# Side-Chain Swaps in a Minibinder against an SBF1/SBF2 Domain-Containing Protein

The target is an SBF1/SBF2 domain-containing protein from Hydroidolina, possibly one domain of a longer chain.

Target sequence: MLMFVHELSHRPIKNSASKRDSLTDELIELYDKDFEINYDAETEEFDMECKKFMNEFVGHIFEADGYSTQEDKAKFGLLVQHQEGRSWFAKFVDGQRVKSKEVTEFAFYRLVQYFAVCLFECNVADDFAPATTLMNMCFTYNFTSTNAIGRTAGQSSKQFVYEYLKDQPIWKSLRFWDSAFLMAIHADRTKRIGAMSGWNTWDQQQKDDFEIGEENSAFAHLASFLYMMNALGVEKNDREIFRNKMSTIGNLREEQIRELEESIEILQ

Starting binder: SALKLISSAIEYVKSQFSGGEFDPEVDILILFLEQLIDALEESDDSDDDDIEKAQAQIDELADNADAVAEALARLR

Predicted complex (target, then binder):
């Protein structure tokens, strides 16, 4: 809501309907598009099939001695061509992180393989919700190698899934990055609003605190996104376009923008 | 400066621990901060005390995130 206050309250207003009502409808449509996929009875059976399959398939990926048959791999490839399959795959992958973020070497390379397949389908379909989840999981799941040539004995290094997926076409899509960022900001806002009594009963201090939270959220998420974009090999020009756009939407100060630029440059 | 970004991000991460809910975006931000501090240490920075303080705060935040994740896993 307030993430779009700059856009909503910006003068002049361009249409006859309330800008707030129109934007609220757009946000509902955006999120409902991602979550409305199974409202009729015919798609509910397919959704349940995807859920059941992906629950078992993902469980086997994370098991130390897990195994997937060629038939299961083929079915995975077919199901992720559908939004329901992509959605359940991402959800169950996300769910595994409460058990452990460090995985076995075999599980790690299976994640790389199946993430690549699913992210490709997300890009073809412009299905950005599961892609955003898998992007976050690329920076979550890791394994520790103790067998590094040219290092001291006993020294180990973490390797993250993202290091093996830099060539995915979806990372070149600014539409993806825009969608992923705005979804993250909205999710953060929803948590803050859900923690407070309804907006229309807020006193001035509560409204001021909400605006501070929006600014802090925009800065923190932009920092994380620029980090991920750089780590995934997104070209500097695209990162600058994204940064400038989201800095404007987030009402960031010039000092904050400079801090972000300098911090990413240090990592080069 | 990168130290100011680190300080601001630490305050944001602290605000995300309420309610015990676990969010991968918090882990990603922490990962970024750890890599940024490593880069600052290699750049022959002039204020080692500030870097050590930031590293200690980040280490504490990472430990707390893992502890919350383990507690949630036991409840489920």
């Amino acid at each position: 809501m307030l993430m779009f206050v700059h856009e909503l309250s910006h003068r002049p207003i361009k249409n006859s309907a309330s800008k707030r009502d129109s934007l609220t409808d757009e946000l509902i449509e955006l999120y409902d598009k991602d979550f409305e996929i199974n409202y009729d009875a015919e798609t509910e059976e397919f959704d349940m099939e995807c859920k059941k399959f992906m629950n078992e398939f993902v469980g086997h990926i994370f098991e130390a001695d897990g195994y997937s048959t060629q038939e299961d791999k083929a079915k995975f490839g077919l199901l992720v061509q559908h939004q329901e399959g992509r959605s359940w795959f991402a959800k169950f992958v996300d769910g595994q992180r409460v058990k452990s973020k460090e995985v076995t070497e075999f599980a790690f390379y299976r994640l790389v393989q199946y993430f690549a397949v699913c992210l490709f389908e997300c890009n073809v379909a412009d299905d950005f919700a599961p892609a955003t989840t898998l992007m976050n999981m690329c920076f979550t799941y890791n394994f520790t190698s103790t067998n590094a040539i040219g290092r001291t004995a006993g020294q180990s290094s973490k390797q993250f899934v993202y290091e093996y997926l830099k060539d995915q076409p979806i990372w070149k899509s600014l539409r993806f990055w825009d969608s992923a960022f705005l979804m993250a900001i909205h999710a953060d806002r929803t948590k803050r609003i859900g923690a407070m009594s309804g907006w229309n009963t807020w006193d001035q201090q509560q409204k001021d605190d909400f605006e501070i939270g929006e600014e802090n959220s925009a800065f923190a998420h932009l920092a994380s996104f620029l980090y991920m974009m750089n780590a995934l090999g997104v070209e500097k020009n695209d990162r600058e376009i994204f940064r400038n756009k989201m800095s404007t939407i987030g009402n960031l100060r010039e000092e904050q923008i400079r801090e972000l630029e300098e911090s990413i440059e240090i990592l080069q | 400066s990168a130290l100011k970004l680190i300080s601001s991000a630490i305050e944001y991460v602290k605000s995300q621990f309420s309610g015990g809910e676990f969010d991968p975006e918090v882990d990603i931000l922490i990962l970024f901060l750890e890599q940024l501090i490593d880069a600052l240490e290699e750049s022959d920075d002039s204020d080692d005390d500030d870097i050590e303080k930031a590293q200690a705060q980040i280490d504490e935040l990472a430990d707390n995130a893992d502890a919350v994740a383990e507690a949630l896993a036991r409840l489920r």

The structures here are computed models, and whether each change helps or hurts binding is likewise a computed prediction that no experiment has confirmed.

## Round 1: F22D, E25W and L29H

Three swaps enter the starting binder together. F22, in the loop before helix 2, lies against the target's R97 and K101. E25, early in helix 2, hydrogen-bonds N136. L29, one turn further on, only grazes A220, A223 and S224.

When F22D, E25W and L29H are applied, contact with the target should strengthen, according to the prediction, and the trio becomes the current lead. D22 forms a salt bridge with R97, W25 spreads over T132, A184, H221, F225 and M228, and H29 rests on A220 and H221 while hydrogen-bonding S224. Broader contact and a new pair of opposite charges plausibly explain the gain, though the share owed to each swap stays open.

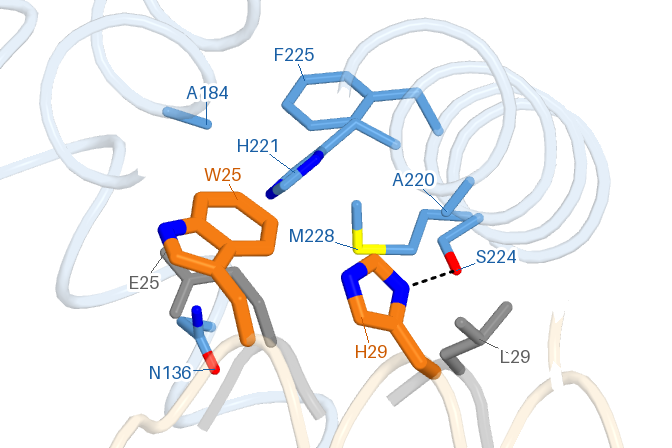
Close-up of E25W and L29H, with the old side chains in gray, the new ones in orange and target residues including N136, A184, H221, S224 and F225 in blue. Only one of the repeated predictions is pictured each time, with dashes for its possible hydrogen bonds; a bond that most other predictions lack is treated as absent in the text.

## Round 2: Y12I and D22Q

Y12, midway along helix 1, hydrogen-bonds D188 and lies against N216, S217, A220 and H221. D22 holds its salt bridge with R97. Both are replaced at once.

Y12I with D22Q likely makes the binder, relative to the current lead, a much looser one by prediction, so neither swap is kept. I12 retains only N216 and A220, and Q22 has little more than a brush with R97 and K101. Isoleucine cannot hydrogen-bond D188 through its side chain, and glutamine carries no charge to offer R97; either loss, or both, may be responsible.

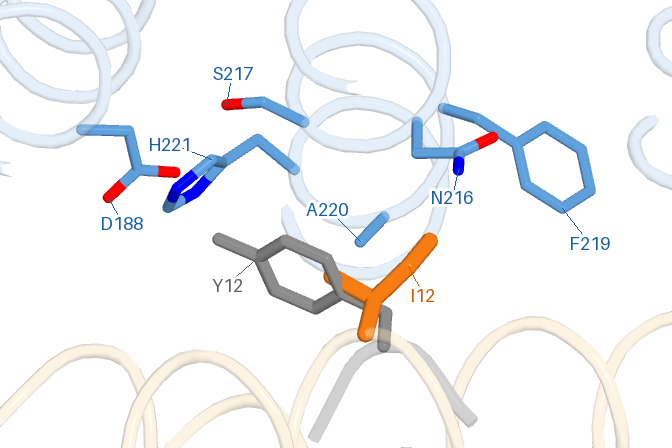
Close-up of Y12I, drawn with target residues D188, N216, S217, F219, A220 and H221.

## Round 3: Y12L, I28V and H29L

Y12 changes again, now to leucine. I28, in helix 2, lies against N136, F139 and M228, and H29 touches A220 and H221 and hydrogen-bonds S224.

The way I see it, Y12L, I28V and H29L together are a large predicted loss for binding, and the current lead stands. L12 keeps only N216, and L29 is left with a faint touch on S224. V28 holds its old neighbors and adds Y227. The likelier causes are therefore the two leucines, which replace polar side chains and give up their hydrogen bonds, but the round does not separate them.

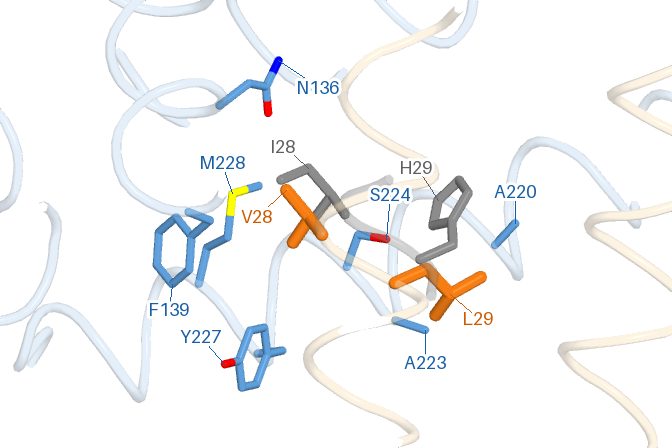
Close-up of I28V and H29L, drawn with target residues including N136, F139, A220, S224, Y227 and M228.

## Round 4: A2Y, Y12L and D27W

A2, at the start of helix 1, sits lightly near E262, S263 and I266. Y12 has the contacts already described. D27, in helix 2, makes salt bridges with R97 and K101.

When A2Y, Y12L and D27W are applied, contact with the target should weaken greatly, on the computed ranking, and all three are dropped. Y2 gains firmer contact with E262 and S263. L12 still reaches S217, A220 and H221 but loses the hydrogen bond to D188, while W27 touches K101 without a charge to pair with it. Lost polar and charged partners are a reasonable explanation, with the blame shared among swaps that were never separated.

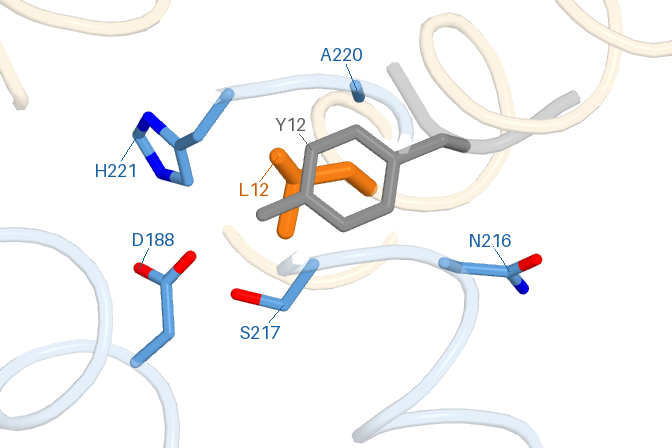
Close-up of Y12L, drawn with target residues D188, N216, S217, A220 and H221.

## Round 5: P24A and A39S

P24 opens helix 2 and lies against R97 and N136. A39, near that helix's far end, meets I266.

P24A with A39S likely makes the binder, relative to the current lead, a far looser one in the modelled comparison; the lead is unchanged. The whole binder settles differently on the target. A24 now touches K101, S39 meets I266 and L267, and K4 loses its contacts with E255 and E259. Alanine is more flexible than proline, which may contribute to the shift, but the contacts alone do not settle the cause.

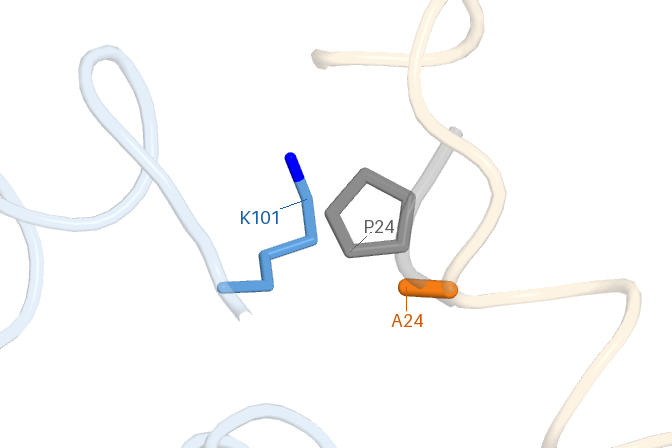
Close-up of P24A, with the old binder laid onto the new pose and target residue K101 drawn.

## Round 6: K4H and A9V

K4, in helix 1, forms a salt bridge with E255 and lies along E259. A9, in the same helix, has no steady contact with the target.

The way I see it, K4H with A9V is a predicted gain for binding, and both swaps are carried forward in a new current lead. H4 hydrogen-bonds E259 and stays against it, giving up the salt bridge, while V9 reaches A220. The larger nonpolar side chain at position 9 may supply useful contact, but no variant here tests it apart from K4H.

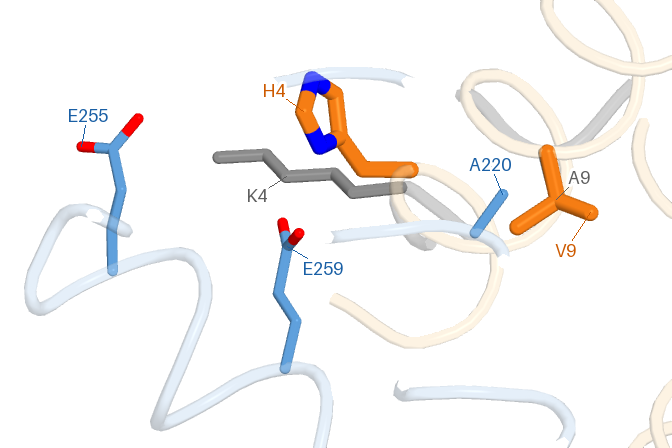
Close-up of K4H and A9V, drawn with target residues A220, E255 and E259.

## Round 7: F32K and R76D

F32, in helix 2, rests among A223, S224, Y227 and L267. R76, at the binder's C-terminal end, touches V98.

When F32K and R76D are applied, contact with the target should weaken, by prediction, and the lead holds. K32 keeps A223, S224 and Y227 but loses L267; D76 has no steady contact. Putting a charged lysine where an aromatic ring met largely nonpolar neighbors is a likely cost, though R76D may add to it.

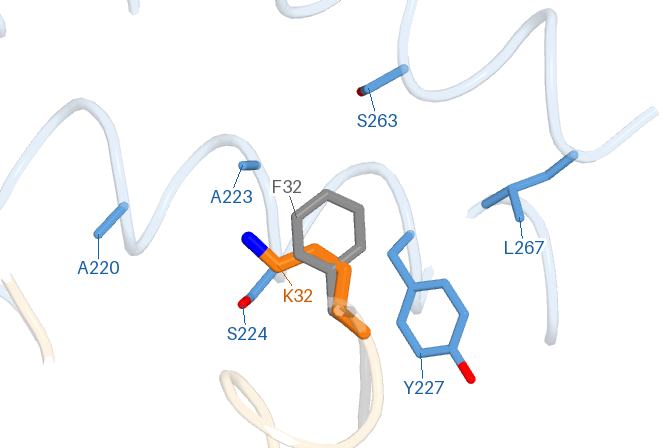
Close-up of F32K, drawn with target residues A220, A223, S224, Y227, S263 and L267.

## Round 8: H4N and D27E

H4 hydrogen-bonds E259, and D27 bridges R97 and K101.

H4N with D27E likely makes the binder, relative to the current lead, neither tighter nor looser by prediction, and the lead is retained. N4 has only slight contact with E259. E27 keeps the salt bridge with K101 but not the one with R97. Glutamate preserves the negative charge, which may be why the change is tolerated.

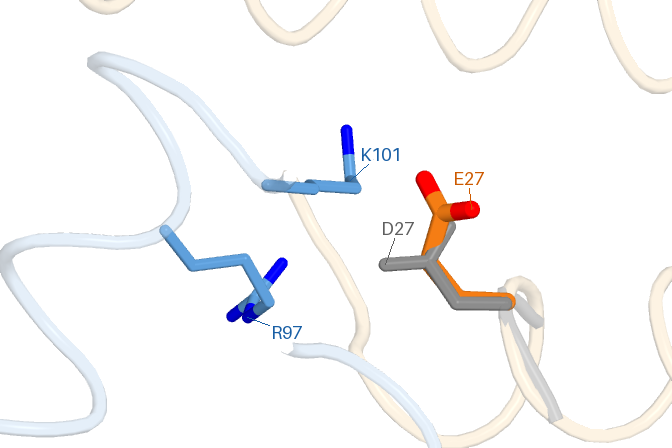
Close-up of D27E, drawn with target residues R97 and K101.

## Round 9: I28V and A73L

I28 lies against N136, F139 and M228. A73, in helix 3, touches V98.

The way I see it, I28V with A73L is a predicted non-event for binding, and the lead is not replaced. V28 keeps only M228, whereas L73 meets both V98 and K99. Nearby, D22 and D23 lose their salt bridges with R97 and K191, but D23 hydrogen-bonds H221 and the backbones of D22 and P24 make new hydrogen bonds. These exchanges may roughly cancel.

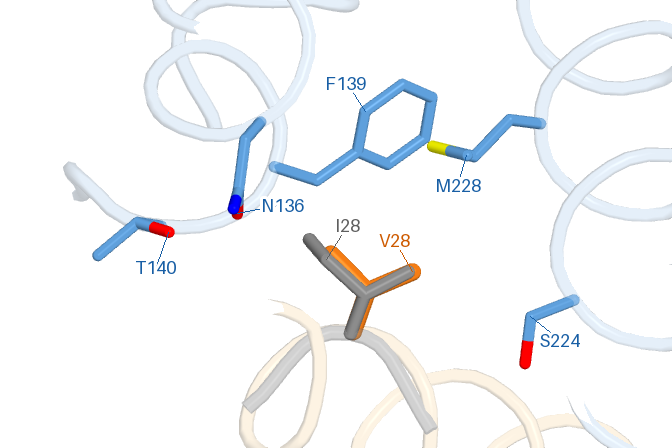
Close-up of I28V, drawn with target residues N136, F139, T140, S224 and M228.

## Round 10: S15D, E21D and I28V

S15, in helix 1, has no steady target contact, and E21, in the following loop, comes only lightly near K191. I28V returns in this new company.

When S15D, E21D and I28V are applied, contact with the target should persist at about its present strength, as modelled, so the lead remains. D15 still touches nothing steadily, D21 lies against K191, and V28 again keeps only M228. The salt bridges of D22 and D23 are lost here too. Valine remains nonpolar, which may soften the cost of its smaller size.

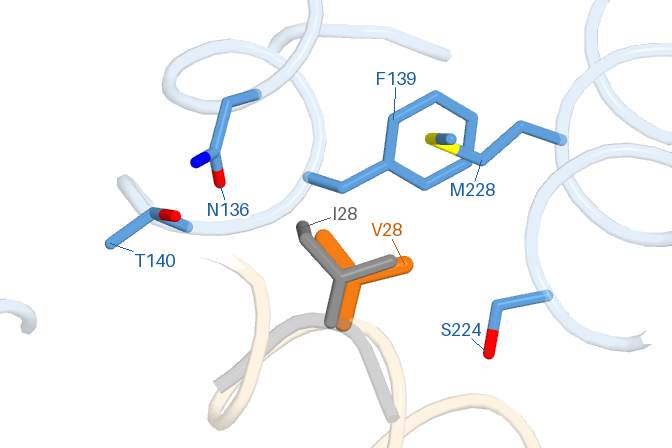
Close-up of I28V in this round's variant, drawn with target residues N136, F139, T140, S224 and M228.

## Round 11: A2P, H4R and L31M

A2 makes a backbone hydrogen bond to E262, H4 hydrogen-bonds E259, and L31, in helix 2, lies against F139, F160 and Y227.

A2P, H4R and L31M likely make the binder, relative to the current lead, neither tighter nor looser in the computed ranking, and none is adopted. P2 swaps the backbone bond for contact with I266. R4 forms salt bridges with E255 and E259 but also sits near the like-charged R253, and M31 keeps all three neighbors. Attraction and repulsion around R4 may offset each other.

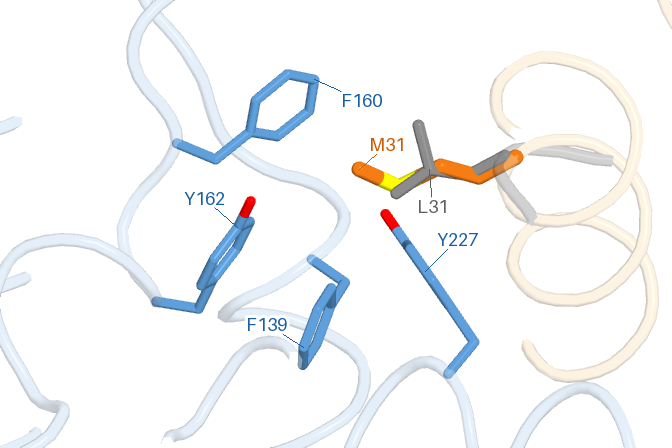
Close-up of L31M, drawn with target residues F139, F160, Y162 and Y227.

## Round 12: W25E and H29M

W25 spans T132, M135, N136, A184, H221 and F225. H29 touches A220 and H221 and hydrogen-bonds S224.

The way I see it, W25E with H29M is a predicted non-event for binding, and the lead stays. E25 gives up the broad aromatic contact for a hydrogen bond to H221. M29 loses a hydrogen bond yet lies against A220, H221 and S224. Methionine's nonpolar bulk may compensate in part, but the contacts do not fully explain why so much can change at so little cost.

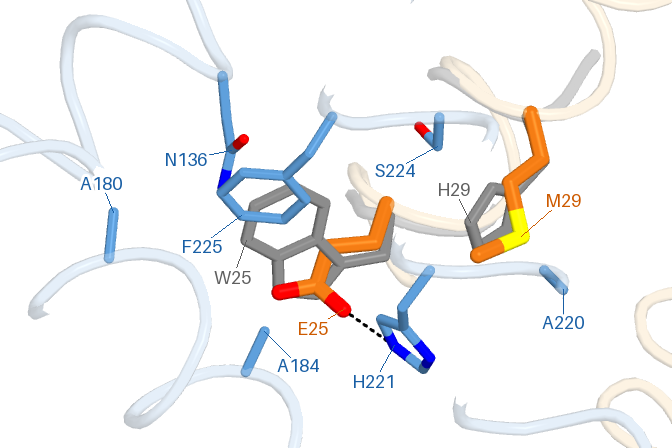
Close-up of W25E and H29M, drawn with target residues including N136, A184, A220, H221, S224 and F225.

## Round 13: L31V and L36R

L31 has its three aromatic neighbors, F139, F160 and Y227. L36, further along helix 2, rests on S263, I266 and L267.

When L31V and L36R are applied, contact with the target should weaken, on the prediction, and both are set aside. V31 keeps only Y227, and R36 has just a light touch on S263 and I266. A smaller side chain at one position and a charged one beside nonpolar residues at the other both plausibly hurt; their shares are unknown.

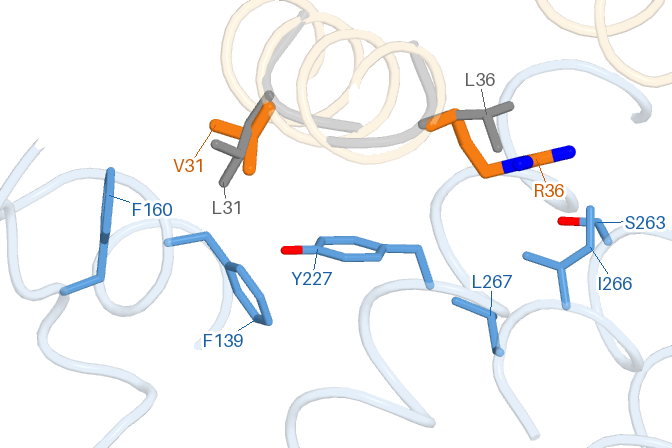
Close-up of L31V and L36R, drawn with target residues F139, F160, Y227, S263, I266 and L267.

## Round 14: A2P and Q35T

A2P is tried again, this time with Q35T. Q35, in helix 2, lies against Y227.

A2P with Q35T likely makes the binder, relative to the current lead, neither tighter nor looser by prediction, and the lead is kept. P2 again trades its backbone hydrogen bond to E262 for contact with I266, and T35 still meets Y227. The preserved contact at position 35 fits the small effect.

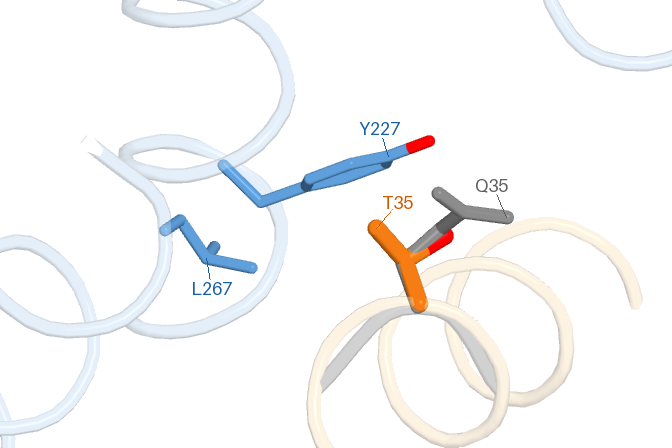
Close-up of Q35T, drawn with target residues Y227 and L267.

## Round 15: Y12K, D22P and L36F

Y12 still hydrogen-bonds D188 and touches N216, S217, A220 and H221. D22 bridges R97, and L36 rests on S263, I266 and L267.

The way I see it, Y12K, D22P and L36F together are a predicted loss for binding, and the lead is not displaced. K12 gains a salt bridge with D188 but loses N216 and H221. P22 contacts R97 only through a backbone hydrogen bond and also meets V98, while F36 keeps all of L36's neighbors. One possible reason is that a charge pair at position 12 does not make up for the tyrosine's wider contact, though D22P may matter as well.

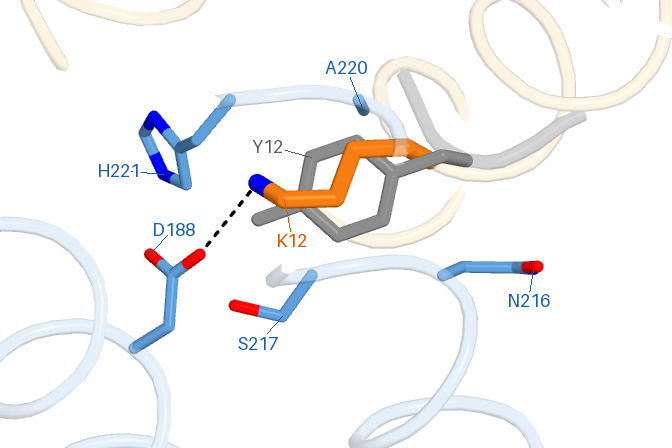
Close-up of Y12K, drawn with target residues D188, N216, S217, A220 and H221.

## The Best Design

The best design is the lead from round 6, carrying F22D, E25W, L29H, K4H and A9V. It is predicted to bind far better than the starting binder.

Final binder: SALHLISSVIEYVKSQFSGGEDDPWVDIHILFLEQLIDALEESDDSDDDDIEKAQAQIDELADNADAVAEALARLR

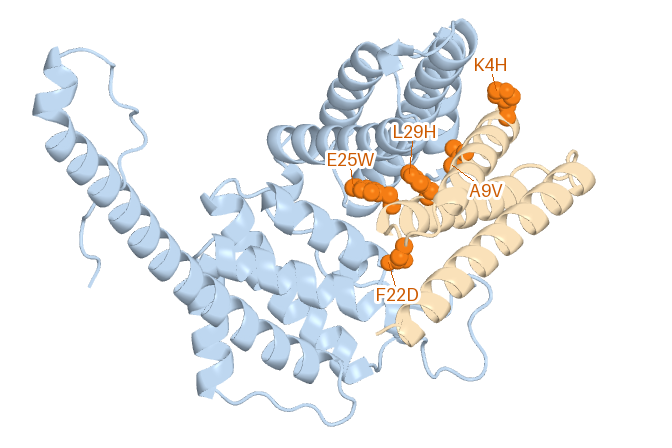
The whole final complex, with the target in pale blue, the binder in pale orange and the side chains that differ from the start shown as orange spheres.

## What This Target Wants from a Binder

The predictions favor a binder that presents helices 1 and 2 together. In helix 1, position 12 looks best as tyrosine, which combines a hydrogen bond to D188 with contact along N216, S217, A220 and H221. Isoleucine, leucine and lysine all appear in losing rounds, though always beside other swaps. Valine at position 9 belongs to a winning pair, while position 4 tolerates histidine, asparagine or arginine.

In helix 2, positions 31, 32 and 36 favor nonpolar side chains against F139, F160, A223, Y227, I266 and L267. Methionine is tolerated at 31, and the losing rounds advise against lysine at 32 and arginine at 36. Position 28 accepts isoleucine or valine. Position 27 favors an acid facing K101, and proline looks worth keeping at 24.

Other preferences are softer. An acid at 22 suits R97, yet that salt bridge can vanish without a predicted penalty. Tryptophan at 25 and histidine at 29 arrive in a winning trio, but glutamate and methionine together do about as well; leucine at 29 appears only in a losing round.

What to avoid, then, is spending Y12's mixed contacts on a purely nonpolar side chain, placing charge among the target's nonpolar residues, and removing the acid that faces K101. Because most swaps travel in company, these remain predicted tendencies, best tested one at a time.